# Minibinder variants against a Saccharopolyspora methyltransferase

The target was methylated-DNA--protein-cysteine methyltransferase from Saccharopolyspora, possibly a single domain of it.

Target sequence: MSLSWSAFASPFGELTVVATASGVCRVDFAGPDRALGEFDEAALSRDTGVASEAARQLGEYFARQRREFDLPIEWEPLEGLRLHVLRTLHEMVPFGETVSYKQLAELSGRPEASRAVGTIMGSNPVPLLVPCHRVLASGGGLGGFGPGLEAKRRLLVLEGVLEPSLLELDLLS

Starting binder sequence: MKTVEELQYEFYEKLLESLRAQMEKYAGPDDKEKRKEIKRMGFRMFKESRKIFDKLYEIEKLL

Computed backbone of the complex, before any changes:
């Protein structure tokens, strides 16, 4: 099976996108050397298809020119609660909105499973496209995020959920 | 007789089913703005329904 990939610069450093013929299967907050090291090099190509289009749309998102993605996602390796939760998040929580872990568990039909939802968010293979940064702890805390809490905070600032810090405002001026 | 909790989760199940059906109905390349509208409406329905269910829980406690 062939995987395609694209890497690009972002405000969070270099990001790498990996895709199958069916859709994006990974977004990694790392450059290709780190992001692709686990794949068989013979199965990889730098392609112009889904991965390249995903990189283009992500670039537009970081430039505040896009709020929603129009990209296929490779769901096939996911199953059970993990699949259902990630699909529900992708389908229901738009740019600039948030839910708690408990709310996402409720919406996913498993209200007792908020702890499992937290684990699922931490292992989301396609952050940004499946917007786990929009899932927050009850009481207003950030909770977790695989790429790190500072990245999560900055994404929430980008989406208008959080105010920029005084340092961020000073740097922008 | 269903509890408020059972009604709430049945509502979420139906909401997701309805949104998926609408997304499939409007899956074409010319339907991008419609799909954005559907998603925002679905999220609004979720948020407003929580307010209703919170009140229904309070009523249920009186019984």
């Amino acid at each position: 099976m062939s995987l395609s990939w694209s890497a690009f610069a972002s405000p969070f450093g270099e990001l790498t996108v990996v895709a199958t013929a069916s859709g994006v299967c990974r977004v990694d907050f790392a450059g290709p050397d780190r992001a692709l090291g686990e794949f068989d090099e013979a199965a990889l190509s730098r392609d112009t298809g889904v991965a390249s289009e995903a990189a283009r749309q992500l670039g537009e998102y970081f430039a505040r020119q896009r709020r929603e993605f129009d990209l296929p996602i490779e769901w096939e390796p996911l199953e059970g609660l993990r699949l259902h939760v990630l699909r529900t998040l992708h389908e229901m929580v738009p740019f600039g909105e948030t839910v708690s872990y408990k709310q996402l568990a409720e919406l996913s039909g498993r209200p007792e499973a908020s702890r499992a939802v937290g684990t699922i968010m931490g292992s989301n293979p396609v952050p940004l496209l499946v917007p786990c940064h929009r899932v927050l702890a009850s009481g207003g805390g950030l909770g977790g995020f695989g790429p790190g809490l500072e990245a999560k905070r900055r994404l929430l600032v980008l989406e208008g959920v959080l105010e920029p810090s005084l340092l961020e405002l000073d740097l922008l001026s | 007789m269903k509890t408020v909790e059972e009604l709430q989760y049945e509502f979420y199940e139906k909401l997701l089913e309805s949104l998926r059906a609408q997304m499939e109905k409007y899956a074409g390349p010319d339907d991008k703005e419609k799909r954005k509208e559907i998603k925002r409406m679905g999220f609004r329905m979720f948020k407003e329904s929580r307010k209703i269910f919170d009140k229904l829980y309070e009523i249920e406690k009186l019984l």

All structures and effects on binding described here were computed rather than measured, and they may be mistaken.

## Variant 1: K39E

Binder Lys39, in helix 2, formed a salt bridge with target Glu68, hydrogen-bonded to the His90 backbone and lay against Glu91 and Pro94. K39E was predicted to weaken binding severely, and the starting design remained the parent sequence. The variant could not be placed reliably on the target. Glutamate probably repelled Glu68, and it could not donate the hydrogen bond.

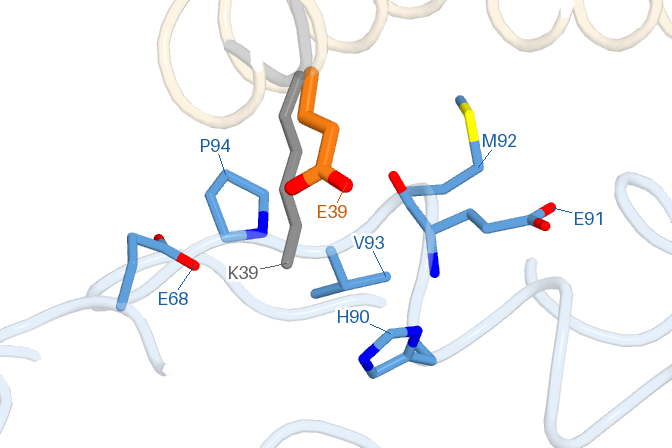
K39E overlaid on the parent pose, with the old side chain gray, the new one orange and target residues, including Glu68, His90 and Pro94, blue. Throughout, dashed lines are the polar contacts of just the one model drawn; some don't hold up in repeat predictions, and the text doesn't count them.

## Variant 2: Y57K

Y57K replaced a tyrosine in binder helix 2 that had no consistent contact with the target. The variant outperformed the parent sequence in silico by a wide margin, and the edit was carried forward. Lys57 also lacked a stable partner in this model, so the contacts did not explain the gain.

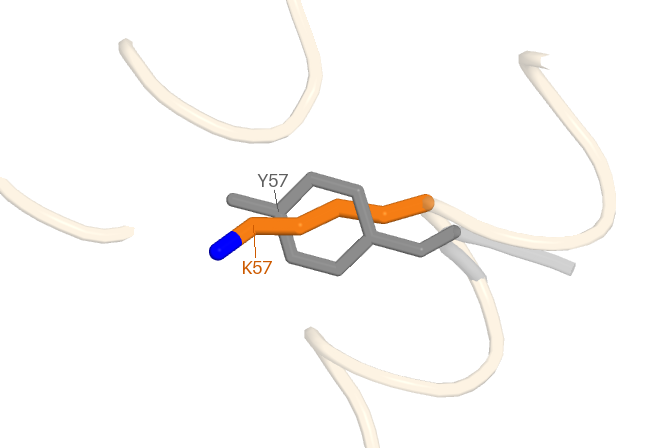
Y57K, with no target residue near enough to be shown.

## Variant 3: F43L

Binder Phe43, in helix 2, rested on target loop residues Val93, Pro94, Glu97 and Val99. F43L gave a much poorer predicted binder and was dropped. Leucine reached only Glu97 and Val99, and binder Arg40 lost its packing against Pro94. This patch seemed to need the broad aromatic ring, with hydrophobicity alone being insufficient.

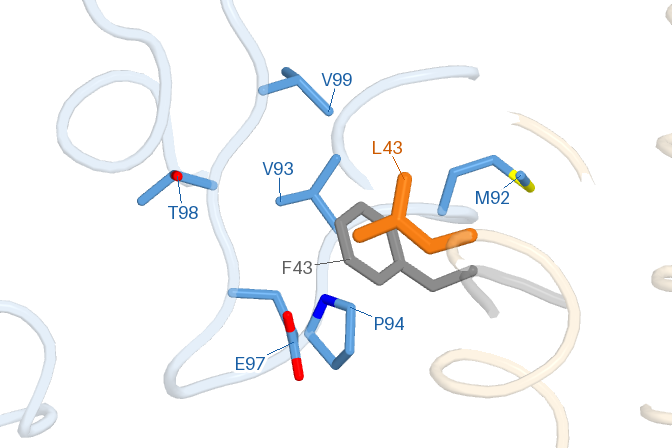
F43L beside target Val93, Pro94, Glu97 and Val99.

## Variant 4: Y9K

Y9K changed a tyrosine in binder helix 1 that lay against target Glu106 and Pro111. The edit was predicted to strengthen binding and joined Y57K in the parent sequence. Lys9 contacted target Gly109, and binder Glu5 now met Pro111, although binder Lys36 lost its packing with Glu68. A flexible, positive side chain may have suited this loop edge near the acidic Glu106 better than a bulky ring.

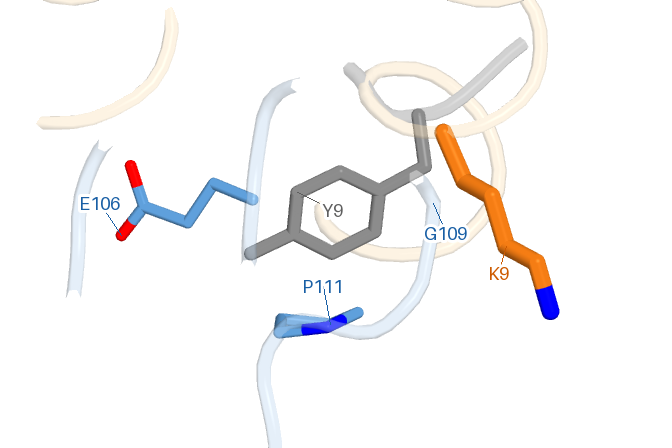
Y9K with target Glu106, Gly109 and Pro111.

## Variant 5: D30E

D30E lengthened an acidic residue in the binder's loop that had no regular partner on the target. Predicted binding was essentially unchanged, and the edit was not kept. Glu30 likewise formed no lasting contact, so preserving the charge at this position presumably left the interface undisturbed.

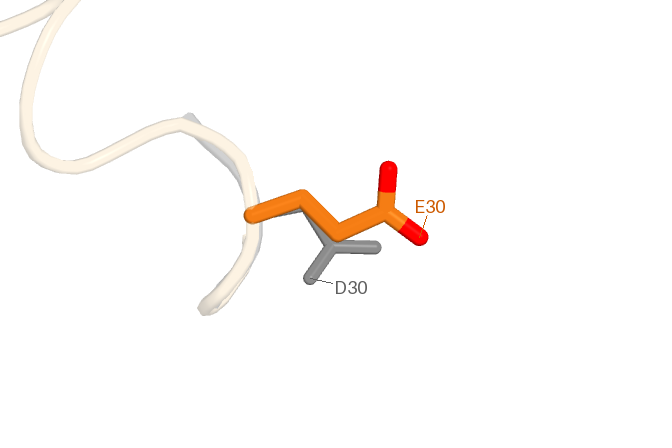
D30E in the binder's loop, with no target residue in range.

## Variant 6: G42Y and R50S

Both edits fell in binder helix 2. G42Y replaced a glycine that grazed target Met92, and R50S replaced an arginine that lay against Gln103 and formed a salt bridge with Glu106. The variant was a better predicted binder and became the parent sequence.

Tyr42 still only brushed Met92, while Ser50 hydrogen-bonded to Gln103. In helix 1, binder Gln8, Leu16 and Leu19 gained packing against target Glu106, Leu107 and Glu91, respectively, though binder Arg35 lost its salt bridge to Asp70. A closer fit of helix 1 may have outweighed the lost charge pairs, but neither edit could be credited alone.

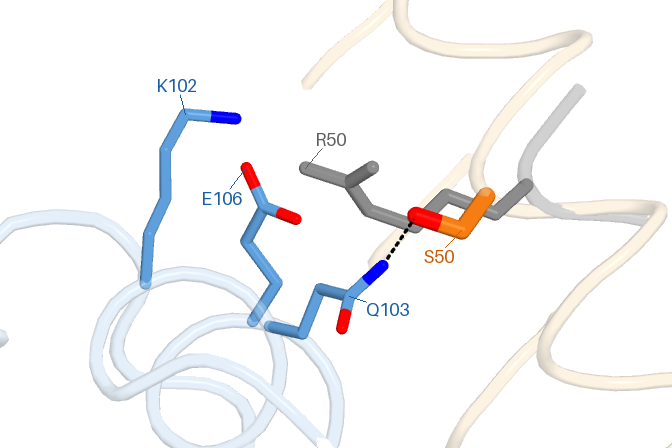
R50S with target Lys102, Gln103 and Glu106.

## Variant 7: R20M

Binder Arg20, in helix 1, lay along target Glu91 and formed a salt bridge with it. R20M underperformed heavily in silico, so arginine stayed. Methionine made only glancing contact with target Arg87 and Glu91, and binder Lys39 lost its packing against Val93. A long but neutral side chain apparently could not substitute for the charge pair.

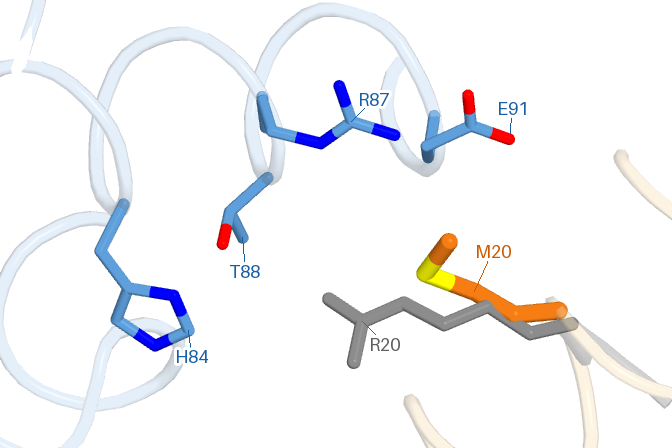
R20M near target His84, Arg87, Thr88 and Glu91.

## Variant 8: R20G and F43D

R20G removed the binder side chain paired with target Glu91, and F43D replaced the ring that covered target Met92, Val93, Pro94, Glu97 and Val99. Together they were predicted to weaken binding greatly and were discarded. No dependable bound arrangement emerged. Losing the salt bridge and placing an acid on a largely nonpolar patch beside Glu97 could each have contributed.

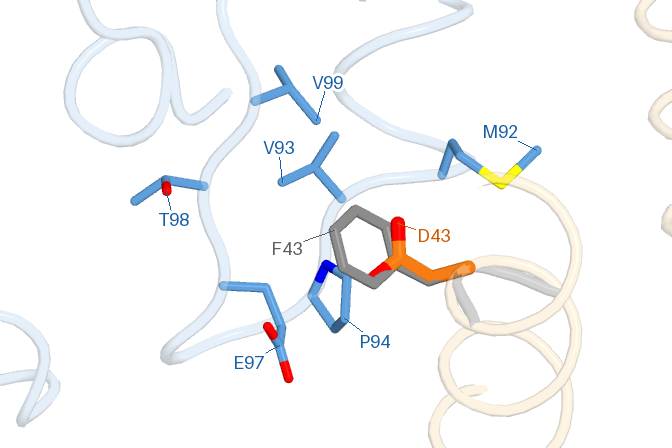
F43D overlaid on the parent pose, among target Met92, Val93, Pro94, Glu97 and Val99.

## Variant 9: K36R

K36R altered a lysine in binder helix 2 that, in the current parent sequence, again leaned on target Glu68. The variant performed about equally in silico, and lysine was retained. Arg36 only skimmed Glu68, which suggested that close packing here mattered little, at least while the charge was preserved.

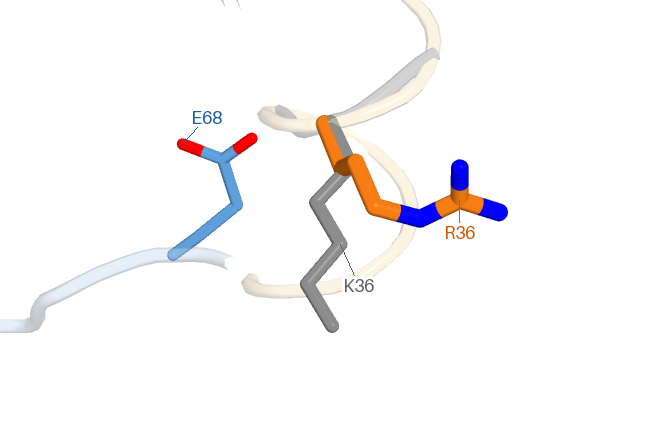
K36R next to target Glu68.

## Variant 10: E5R

Binder Glu5, near the start of helix 1, touched target Pro111. Reversing its charge with E5R made no appreciable difference to predicted binding, and the parent sequence stood. Arg5 rested on the same proline. The contact probably relied on the aliphatic stretch that both side chains share.

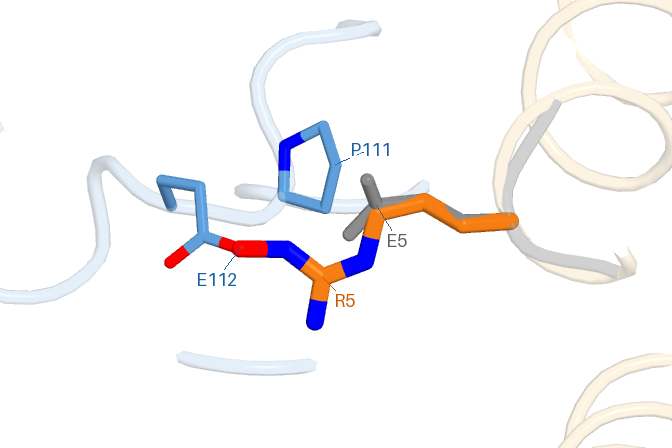
E5R with target Pro111 and Glu112.

## Variant 11: K39R

K39R changed the binder lysine that paired with target Glu68, hydrogen-bonded to the His90 backbone and now lay across Met92, Val93 and Pro94. The result was a comparable predicted binder, and it was not adopted. Arginine kept the salt bridge, bonded to the Glu91 backbone instead and contacted Glu91 and Met92. Taken with K39E, this suggested a need for a positive hydrogen-bond donor, with some freedom in its shape.

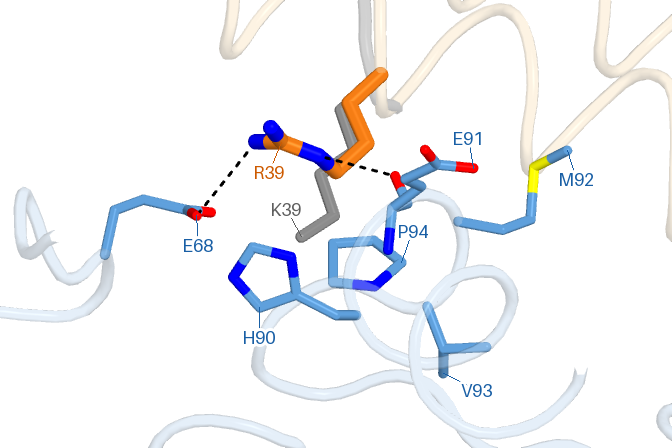
K39R with target Glu68, His90, Glu91 and Met92.

## Variant 12: L19M and F46N

In binder helix 1, L19M replaced a leucine touching target Glu91 and Met92. In helix 2, F46N replaced a ring seated against target Val99, Gln103 and Leu107. The pair strongly underperformed the parent sequence in silico and was rejected. Its position on the target was too uncertain to assign contacts. Loss of the ring's nonpolar packing was a plausible cause, though this variant did not separate the edits.

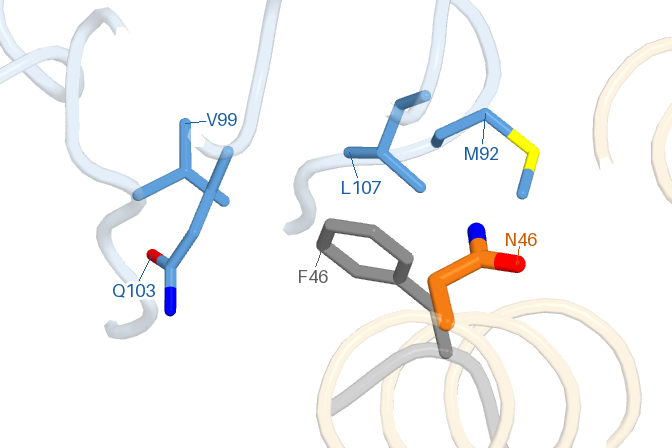
F46N in the double variant, with target Met92, Val99, Gln103 and Leu107.

## Variant 13: F46N

Here F46N alone replaced the binder ring lying on target Val99, Gln103 and Leu107. It was predicted to weaken binding sharply, and phenylalanine was kept. Again there was no trustworthy model of the complex. F46N was thus sufficient for a large loss without L19M, probably because a small polar amide could not cover the valine and leucine.

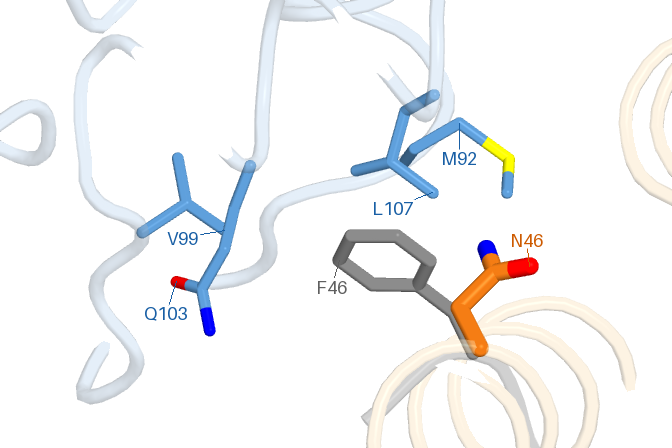
F46N alone, with target Met92, Val99, Gln103 and Leu107.

## Variant 14: L19Q and D54E

L19Q changed the binder leucine against target Glu91 and Met92. D54E lengthened a helix 2 aspartate that formed a salt bridge with target Lys102 and sat near the like-charged Glu106. Predicted binding stayed about level, and neither edit was carried forward.

Gln19 hydrogen-bonded to the Glu91 backbone, and Glu54 kept the same charged neighbors. Target Met92 lost packing from binder Leu15 and Phe43 but gained it from Tyr42. These exchanges may have roughly cancelled.

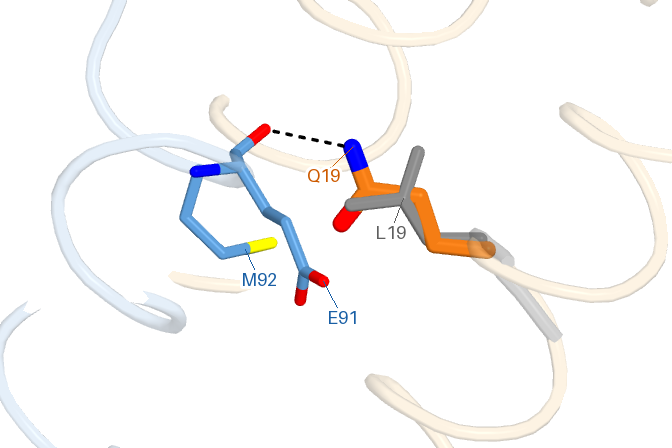
L19Q beside target Glu91 and Met92.

## Variant 15: F46D

F46D put an aspartate where the binder's phenylalanine met target Val99, Gln103 and Leu107. This was a far poorer predicted binder, leaving the parent sequence unchanged. No reliable binding geometry was found. As with asparagine, the likely problem was lost nonpolar coverage, perhaps compounded by the cost of burying a charge.

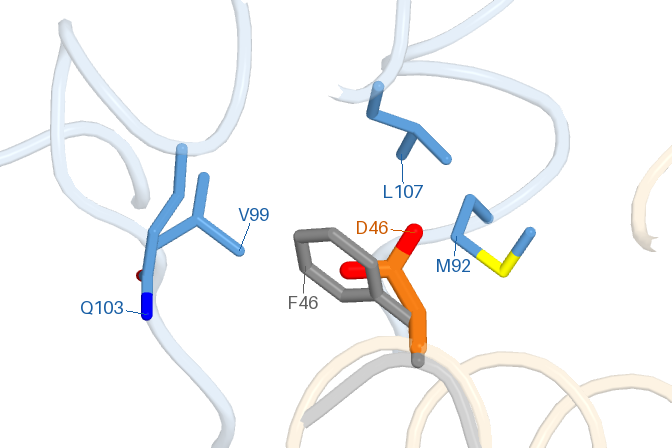
F46D overlaid on the parent pose, near target Met92, Val99, Gln103 and Leu107.

## Variant 16: Y12V and F43V

Y12V replaced the binder's helix 1 tyrosine against target Glu106 and Leu107, while F43V replaced the ring spanning Met92, Val93, Pro94, Glu97 and Val99. The variant underperformed in silico and was set aside.

Val12 kept both partners, but Val43 reached only Glu97. Binder Leu15 also lost contact with target Met92, and Leu16 with Thr88 and Leu107. The smaller side chains probably loosened packing along both helices, with each edit's share unresolved.

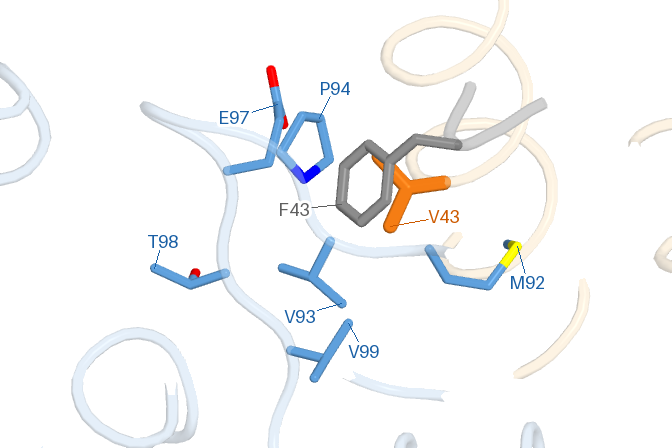
F43V with target Met92, Val93, Pro94, Glu97 and Val99.

## Variant 17: Q8I and Y12V

Q8I and Y12V altered successive turns of binder helix 1, where Gln8 touched target Glu106 and Tyr12 touched Glu106 and Leu107. The combination was predicted to weaken binding and was not retained.

Both new residues kept those contacts, and Ile8 added target Pro111. However, binder Leu15 and Leu16 lost the same packing as in variant 16. That recurrence suggested that the bulk of Tyr12 helped seat the helix, although Y12V was never tested alone.

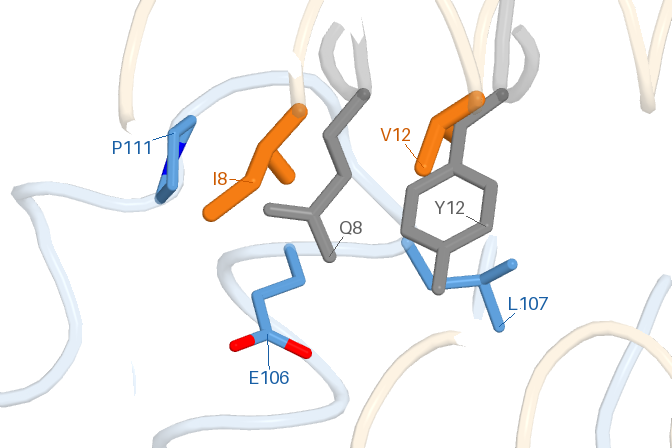
Q8I and Y12V with target Glu106, Leu107 and Pro111.

## Variant 18: R20N and K57N

R20N replaced the binder arginine paired with target Glu91. K57N replaced a binder lysine that by now formed a salt bridge with target Glu106, close to the like-charged Lys102. The variant was a much poorer predicted binder, and both edits were dropped.

Neither asparagine held a persistent contact, and binder Glu5, Tyr12 and Leu15 lost packing. Removing both salt bridges was the likely cause. This agreed with R20M but did not reveal the separate cost of K57N.

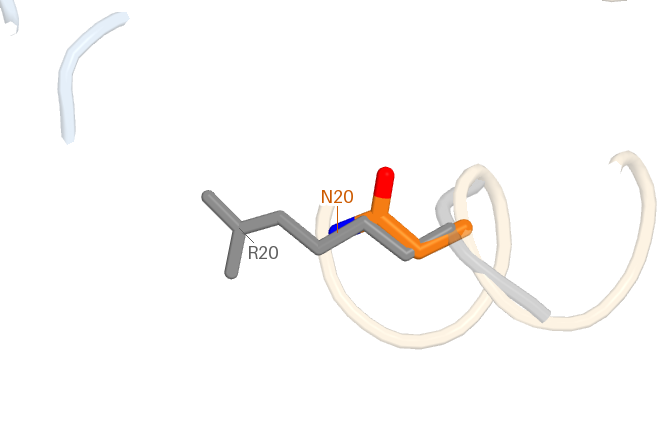
R20N with the parent binder overlaid on the variant's pose and no target residue near enough to draw.

## Variant 19: E5M and F46D

E5M changed the binder glutamate resting on target Pro111, and F46D changed the ring against Val99, Gln103 and Leu107. The variant underperformed drastically in silico and was not taken up. Its placement on the target remained uncertain. F46D had produced a similar loss alone and probably accounted for this one, with no evident rescue by E5M.

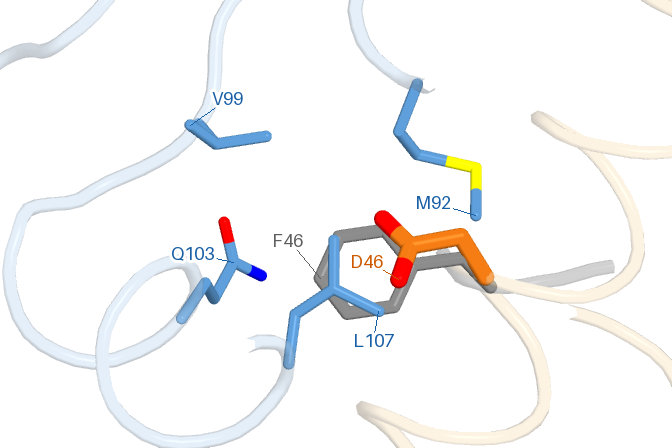
F46D from the double variant, overlaid on the parent pose near target Val99, Gln103 and Leu107.

## The best design and what the predictions favor

Variant 6 was the best design overall. It carried Y9K, G42Y, R50S and Y57K, had a confidently modelled interface and was a far better predicted binder than the start.

Final binder sequence: MKTVEELQKEFYEKLLESLRAQMEKYAGPDDKEKRKEIKRMYFRMFKESSKIFDKLKEIEKLL

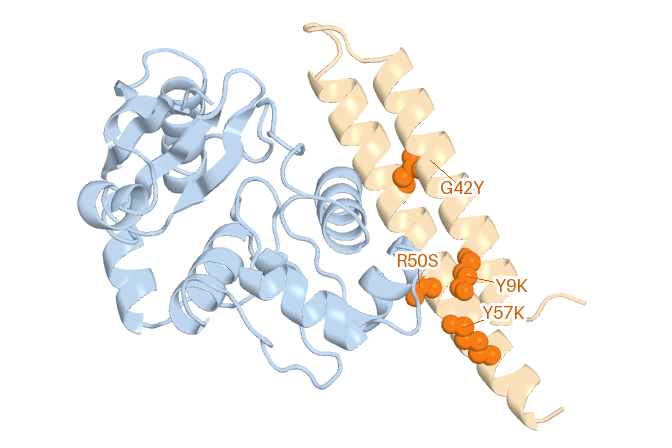
The final complex, with the target pale blue, the binder pale orange and the side chains changed from the start as orange spheres.

The predictions favored large aromatic side chains at binder positions 43 and 46. Phe43 covered the target patch running from Met92 to Val99, and Phe46 covered Val99, Gln103 and Leu107. A bulky residue at binder position 12 also appeared useful, possibly by keeping Leu15 and Leu16 against the target, though that evidence came from paired edits.

Around this core, the models favored positive side chains facing the target's acids: arginine at binder position 20 for Glu91, and lysine or arginine at 39 for Glu68 and the nearby backbone. Lysine was preferred to tyrosine at 9 and especially at 57, while Tyr42 and Ser50 were favored as a pair. Binder positions 5, 30 and 36 accepted their single edits, and 19 and 54 tolerated a joint change.

For predicted binding, the changes to avoid were an acid at binder position 39, a neutral residue at 20, and a smaller or polar replacement for either phenylalanine at 43 or 46.